User: The target is glutaredoxin 1 from Pseudomonadota, a small redox protein, and the binder is a nanobody, numbered sequentially along its chain.

Target: MITVYTKDFCPFCVQAKKQLDTMGFEYKEINIEADAKTRNWLIEQGHRTMPQIYHNGKLLVEGGAQGLAKLTEDEIRTLTGEFDFDISMKL

Starting nanobody: QVQLVESGGGLVQSGDSLRLSCTASGRSISYIIVGWYRQAPGKRRELVADINRKGGIYYADSVKGRFTISRDNTKDTVYLQMNSLKPEDTAVYYCNALDSYSSRFYWGKGTQVTVSS

A model of the two together, with the target as the first chain:
Amino acid sequence: MITVYTKDFCPFCVQAKKQLDTMGFEYKEINIEADAKTRNWLIEQGHRTMPQIYHNGKLLVEGGAQGLAKLTEDEIRTLTGEFDFDISMKL
Amino acid sequence: QVQLVESGGGLVQSGDSLRLSCTASGRSISYIIVGWYRQAPGKRRELVADINRKGGIYYADSVKGRFTISRDNTKDTVYLQMNSLKPEDTAVYYCNALDSYSSRFYWGKGTQVTVSS
């Protein structure tokens, strides 16, 4: 499960979510505006920017939305270990 | 770019009160989330209290009932009122900002609080 950590008034958060939506990835969004513990956790991980994108508790990509933007759909599938067996069988 | 300056630290006795100030420049505090952190010698920095843009407040369990966070948008300042201070409250206190405009985290330089028994 991909998790996008977001905040209010965040153009890069919109960009990251739009990319995942367009590529057809499922994700959950955790908005940290009212969530001080999650904000602190992100700070403890050394992050200096928002958003941050995780998969199953591990950082998916360095550099937040900009880092995500450098990845192709296939690269994200590889990083998440998600394979479309139905597409693979037809190709 | 957001700059944060903490003030109000000092040496006090157990049971005393102090008020810390975190003044922001380069951005109105109405556009930032401000948190107070502290770091004792040899320990990890820890969140103490946090106030979001809408006035929602968080306190760490260790300070609940003793510390009060507030803000004054007209002075671009966030306060930490620290009552009933204990020696374990001894630390460098930092403010942190999450800026809505840049979506970046910023830190102040810190202010020392020392509580003697």

Where is the site?

Expert: It spans the target's K7 to F9 loop, the stretch from E33 through the helix carrying A36, R39 and I43, and the R48 to M50 loop. The nanobody's CDR3 meets both loops, while CDR1, CDR2 and the framework face the stretch between them. All structures and outcomes here are computed, and none is confirmed by experiment.

User: Estimate whether the nanobody mutation S100Y improves, impairs or maintains binding.

Expert: It is predicted to improve binding. In CDR3, S100 offers only a backbone hydrogen bond to the target's K7. Tyrosine keeps that bond and packs against the target's D8 and F9, probably covering surface that serine is too small to reach. This becomes the current lead.

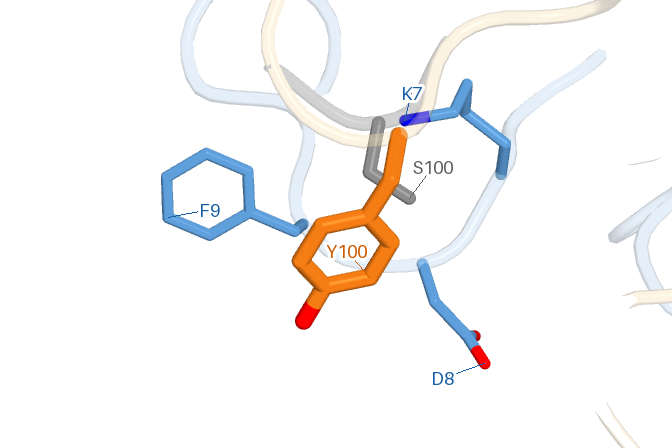
S100Y, with the old side chain in gray, the new one in orange and the target's K7, D8 and F9 in blue. Only one of the repeated predictions is pictured each time, with dashes for its possible hydrogen bonds; the text goes by what most predictions agree on, which may be fewer bonds.

User: Determine whether binding rises after D50S+D99S+Y100F+Y101P.

Expert: No, predicted binding falls sharply. In CDR2, serine cannot replace D50's salt bridge to the target's R39. In CDR3, F100 loses the target's K7 and D8, and P101 leaves F9. Any of these could contribute, and the current lead stands.

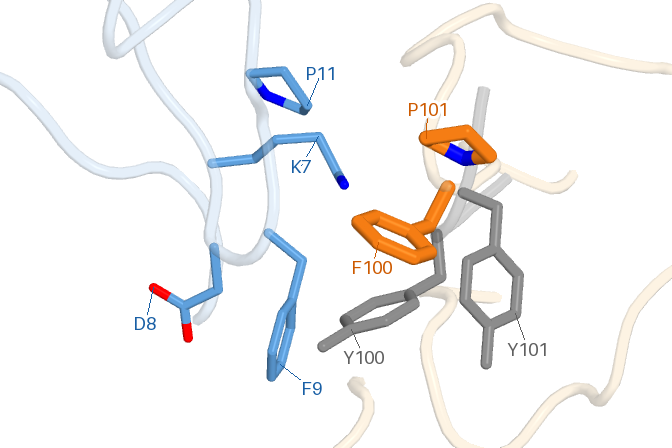
Y100F and Y101P beside the target's K7, D8, F9 and P11.

User: Say what R53L+N96F+D99T+Y100K does to the interaction.

Expert: It loosens the modelled interaction greatly. Uncharged leucine gives up the salt bridges from CDR2's R53 to the target's D8 and E33, and K100 retains only F9. A new backbone hydrogen bond from T99 to the target's K7 apparently cannot compensate.

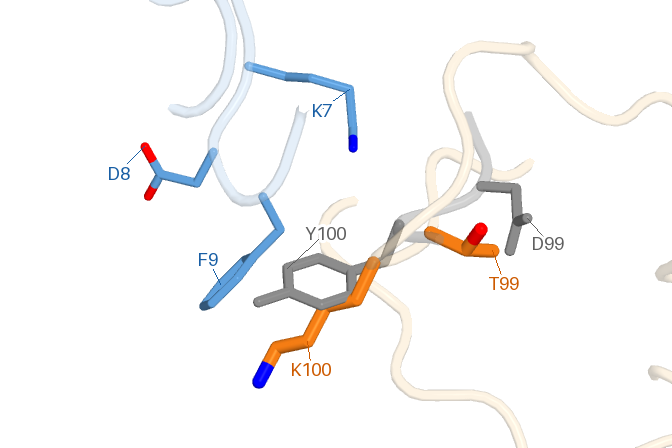
Y100K and D99T near the target's K7, D8 and F9.

User: Does N96L+L98G+Y100M+R104V cost us anything in binding?

Expert: Yes, predicted binding drops heavily, and the nanobody has no reliable placement. In the current lead, L98 rests on the target's K7, Y100 on D8 and F9, and R104 on T49. Shrinking these side chains together may strip CDR3 of support.

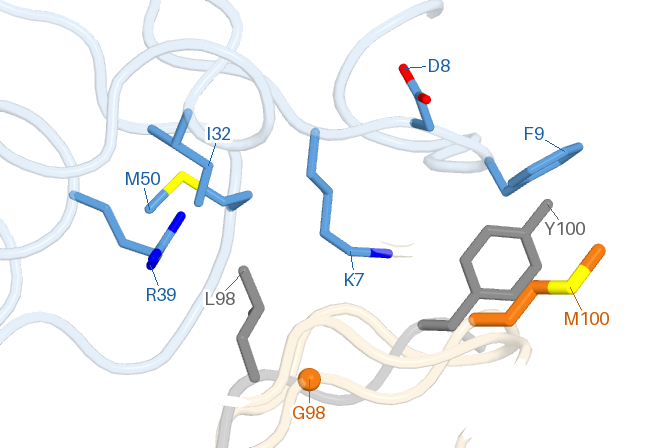
Y100M and L98G with target residues including K7, D8 and F9.

User: Is D50Q+Y101W+R104D+F105M bad news for binding?

Expert: Yes, the prediction is far worse, with no dependable arrangement of the complex. The mutations remove the charge that D50 pairs with the target's R39 and the ring that F105 lays against the target's I43 and R48 to M50. Their separate effects are unknown.

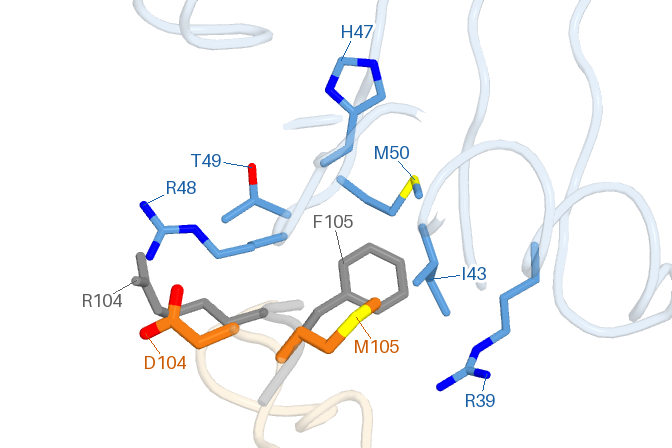
F105M and R104D by the target's I43, R48, T49 and M50.

User: If we make N52H+Y100Q, do we lose affinity?

Expert: Yes, predicted affinity falls. CDR2's N52 only grazes the target, whereas histidine hydrogen-bonds to its E33. But Q100 loses the target's D8, and the neighboring Y101 comes off F9. The lost packing plausibly outweighs the new bonds.

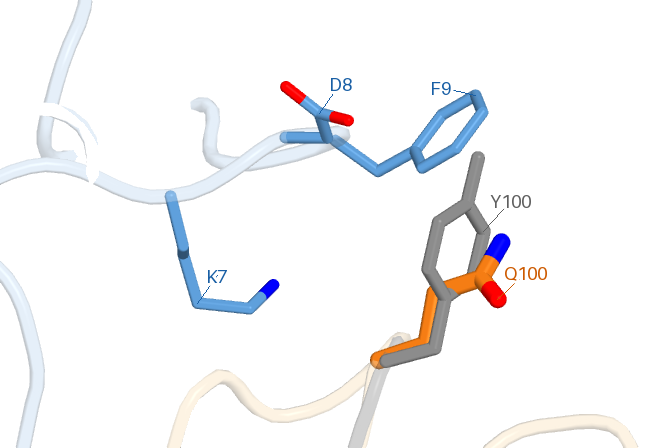
Y100Q against the target's K7, D8 and F9.

User: Estimate the effect of Y58M+D99E+Y100F+R104V on binding.

Expert: It likely impairs binding in the model. CDR2's M58 keeps the target's A36 but loses K37, and V104 only brushes T49. F100 preserves the backbone bond to the target's K7 and the packing on F9, yet misses D8. That hints at a role for tyrosine's hydroxyl, without isolating it.

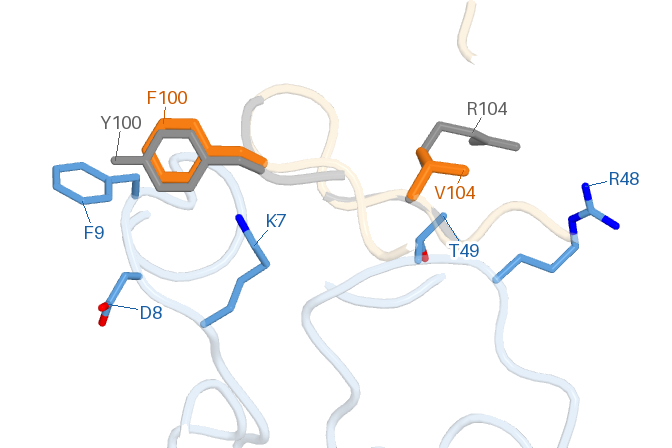
Y100F and R104V with the target's K7, D8, F9, R48 and T49.

User: Determine whether binding rises after S28P+N52D.

Expert: Yes, it is predicted to rise, and both mutations enter the current lead. The contacts don't explain why: CDR1's position 28 stays clear of the target, and D52, like N52, only skims the target's E33, A34 and R39. Proline might stiffen CDR1, or aspartate might attract R39.

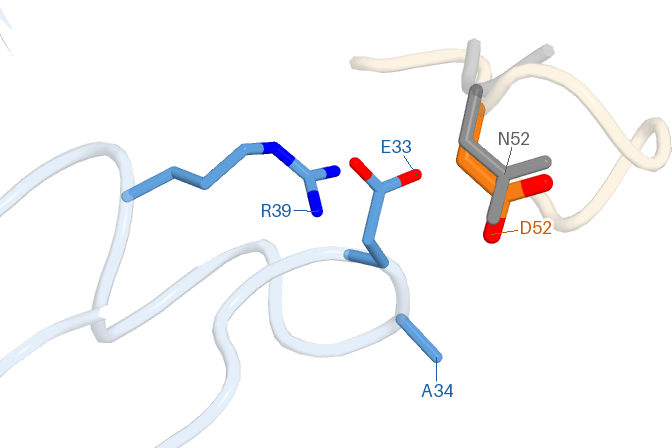
N52D near the target's E33, A34 and R39.

User: What does I32L+I33V+Y100S+Y101F do to the interaction?

Expert: It loosens the predicted interaction severely. In CDR1, position 32 makes no lasting contact either way, while the shorter V33 keeps the target's R39 but loses E33. S100 gives up the target's D8 and F9, and F101 also leaves F9. The return to serine is a likely contributor, given the first round.

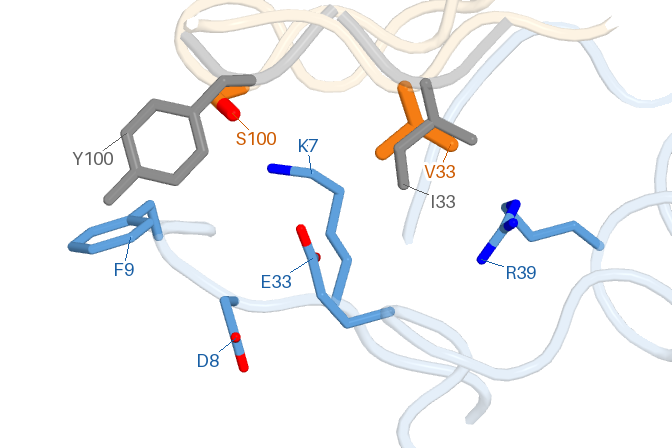
Y100S and I33V beside the target's K7, D8, F9, E33 and R39.

User: Does R53K+L98Q+Y100I+Y101K cost us any binding?

Expert: Yes, a great deal by prediction, and no trustworthy pose emerges. Both nanobody rings that meet the target's F9 are gone, and the leucine against its K7 turns polar. That loop may be left with too little to pack against.

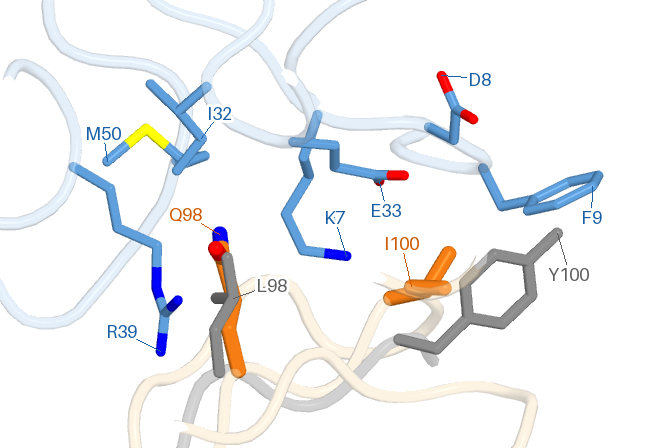
Y100I and L98Q with target residues including K7, D8 and F9.

User: Is D52A+R53K+Y100D+F105M bad news?

Expert: Yes, computed binding is far weaker. D100 gains a salt bridge to the target's K7 but sits near the like-charged E33, and the nanobody's S103 loses K7. K53 bridges to the target's E33 but no longer D8. M105 keeps the target's I43 and R48 while losing T49 and M50, perhaps for want of a broad ring.

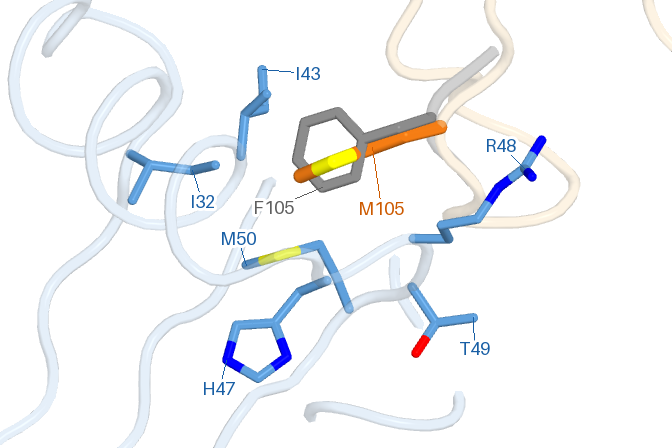
F105M among the target's I43, R48, T49 and M50.

User: If we make Y101F alone, do we lose affinity?

Expert: No, predicted affinity is about the same. Either ring packs on the target's F9, so the hydroxyl at this position seems dispensable. The current lead keeps Y101.

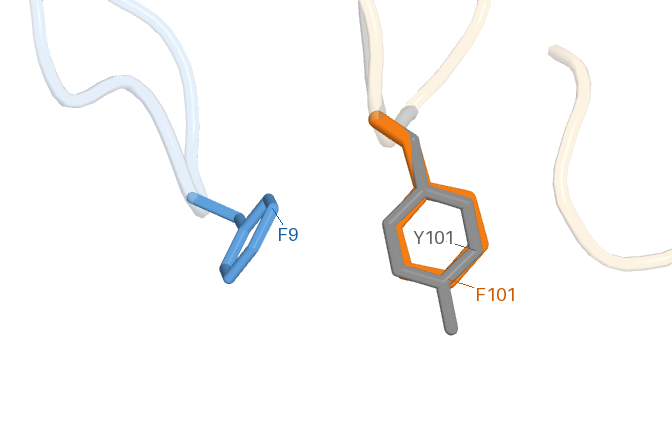
Y101F next to the target's F9.

User: Estimate whether S103T improves, impairs or maintains binding.

Expert: It is expected to impair binding badly. CDR3's S103 packs on and hydrogen-bonds to the target's K7, and shares a backbone hydrogen bond with M50. Threonine keeps the M50 bond but trades K7 for the target's F12, while the nanobody's R104 and F105 lose T49. The extra methyl probably shifts the loop in a tight spot, and new backbone bonds from the nanobody's D99 and S102 to K7 do not rescue it.

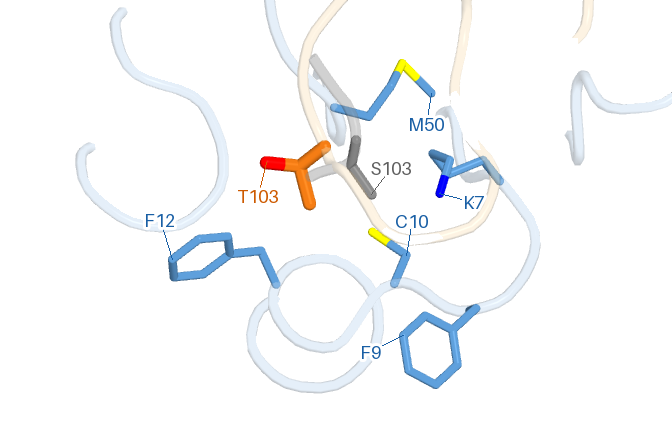
S103T with the target's K7, F9, C10, F12 and M50.

User: Determine whether binding rises after D50Y+N96M+S103I+F105Y.

Expert: No, it falls steeply in the prediction, leaving the pose uncertain. Tyrosine cannot supply D50's charge to the target's R39, and isoleucine puts a branched side chain without a hydroxyl where S103 bonds to the target's K7. Both are plausible causes, as is the change at F105.

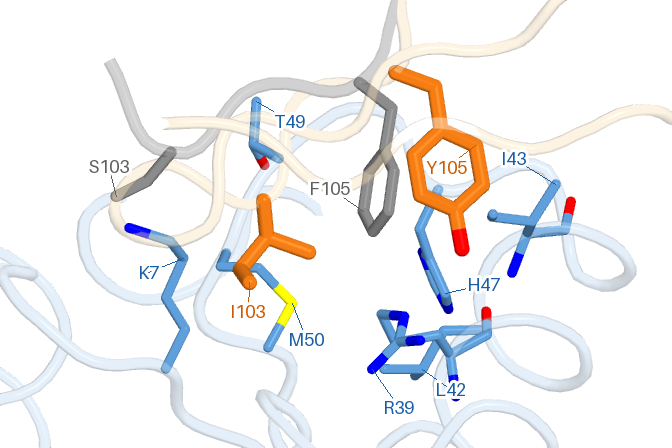
F105Y and S103I, laid onto the earlier design's pose, near the target's K7, I43, T49 and M50.

User: Say what F105Y does on its own.

Expert: It greatly loosens the modelled interaction. Tyrosine keeps the target's I43 and R48, including the backbone hydrogen bond to R48, but loses T49 and M50. The framework's Y37 also stops packing on the target's N40. A hydroxyl at the ring's tip may be poorly accommodated in this partly hydrophobic pocket.

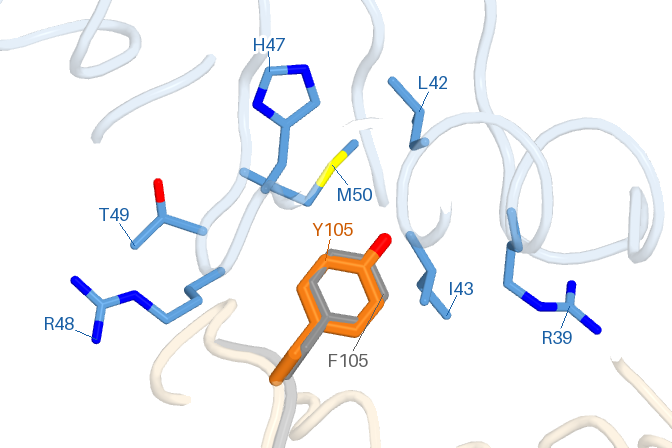
F105Y amid the target's L42, I43, R48, T49 and M50.

User: Does I33Q+L98Y+Y101D+S103D cost us anything?

Expert: Yes, the predicted loss is large, with no convincing docked position. The nanobody's I33, which packs on the target's E33 and R39, becomes polar. Aspartates replace the ring against the target's F9 and the small serine beside K7. Burying those charges could be costly, though no single mutation can be blamed.

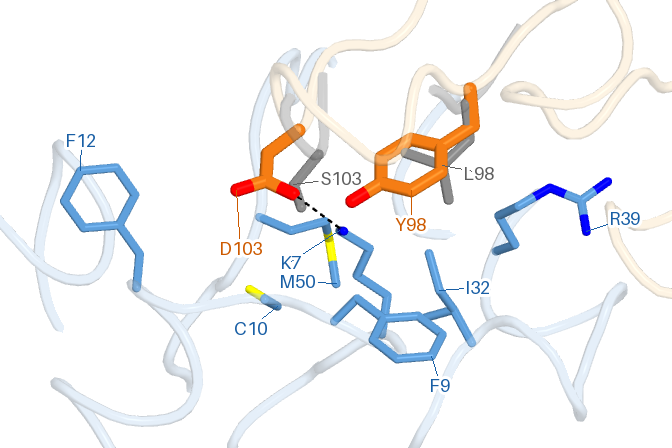
S103D and L98Y near the target's K7, F9, F12 and M50.

User: Is I29V+I32L+Y101F+F105W bad news for binding?

Expert: No, the prediction is good news, and the whole set joins the current lead. W105 keeps all of phenylalanine's contacts and also reaches the target's I32, L42 and H47. CDR1's V29 and L32 make no lasting contact, and F101 still meets the target's F9. Fuller packing by the large, mostly nonpolar indole is the likeliest explanation, although F105W is not tested alone.

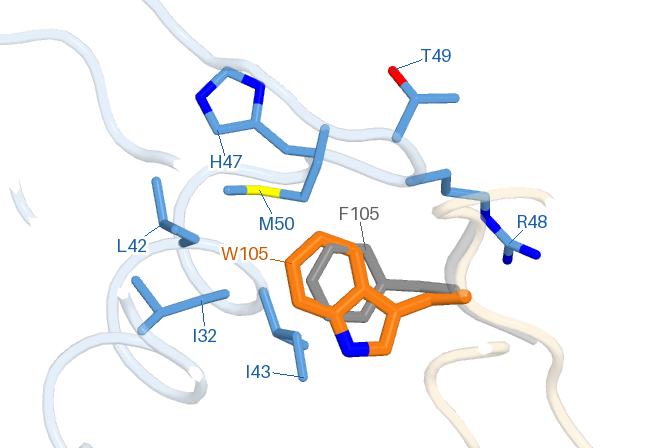
F105W surrounded by the target's I32, L42, I43, H47, R48, T49 and M50.

User: If we make R104D, do we lose affinity?

Expert: Yes, predicted affinity falls. Aspartate might seem a natural partner for the target's nearby R48, but it forms no salt bridge and only grazes R48 and T49. The nanobody's R104 packs on T49, so its length seems to matter more than charge matching. The current lead keeps arginine.

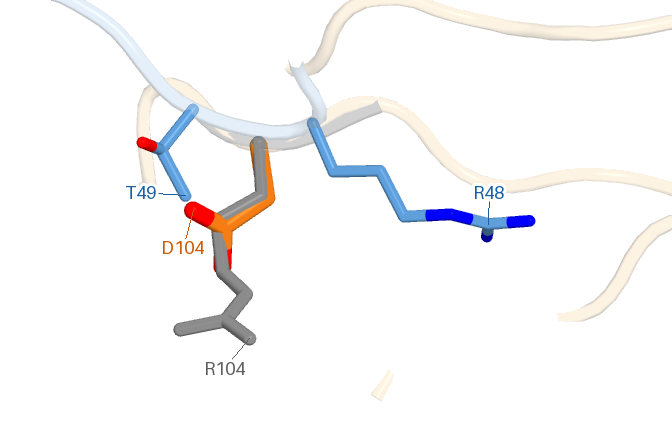
R104D beside the target's R48 and T49.

User: Which design comes out best overall?

Expert: The one carrying S28P+I29V+I32L+N52D+S100Y+Y101F+F105W. It is predicted to bind far better than the starting nanobody, with a confidently modelled interface.

Final nanobody: QVQLVESGGGLVQSGDSLRLSCTASGRPVSYLIVGWYRQAPGKRRELVADIDRKGGIYYADSVKGRFTISRDNTKDTVYLQMNSLKPEDTAVYYCNALDYFSSRWYWGKGTQVTVSS

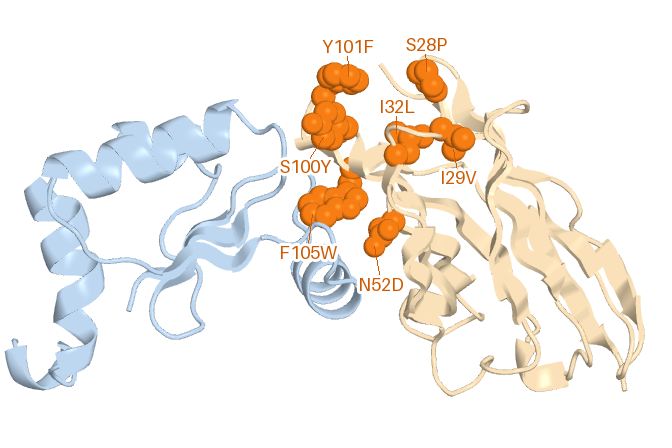
The whole final complex, with the target in pale blue, the nanobody in pale orange and the side chains that differ from the start as orange spheres.

User: What does this target want from a binder?

Expert: The predictions favor a CDR3 that fits both target loops closely. Against the target's K7 to F9, they favor tyrosine at nanobody position 100, an aromatic ring at 101 and a small serine at 103. At 105 they favor a large, mostly nonpolar ring, with tryptophan filling the pocket around the target's I43 and M50 most fully. At 104, a long arginine reaching the target's T49 is preferred.

Around that core, the best design keeps D50 paired with the target's R39, and R53 with its D8 and E33. The nanobody's I33, Y58 and L98 add packing, while its framework Y37, L47 and W107 lie along the target's helix. The evidence here is weaker, since these positions change only in combination or not at all.

The predictions argue against branching at nanobody position 103, tyrosine at 105, aspartate at 104 and a small side chain at 100. They also discourage giving up close packing for a new hydrogen bond or salt bridge.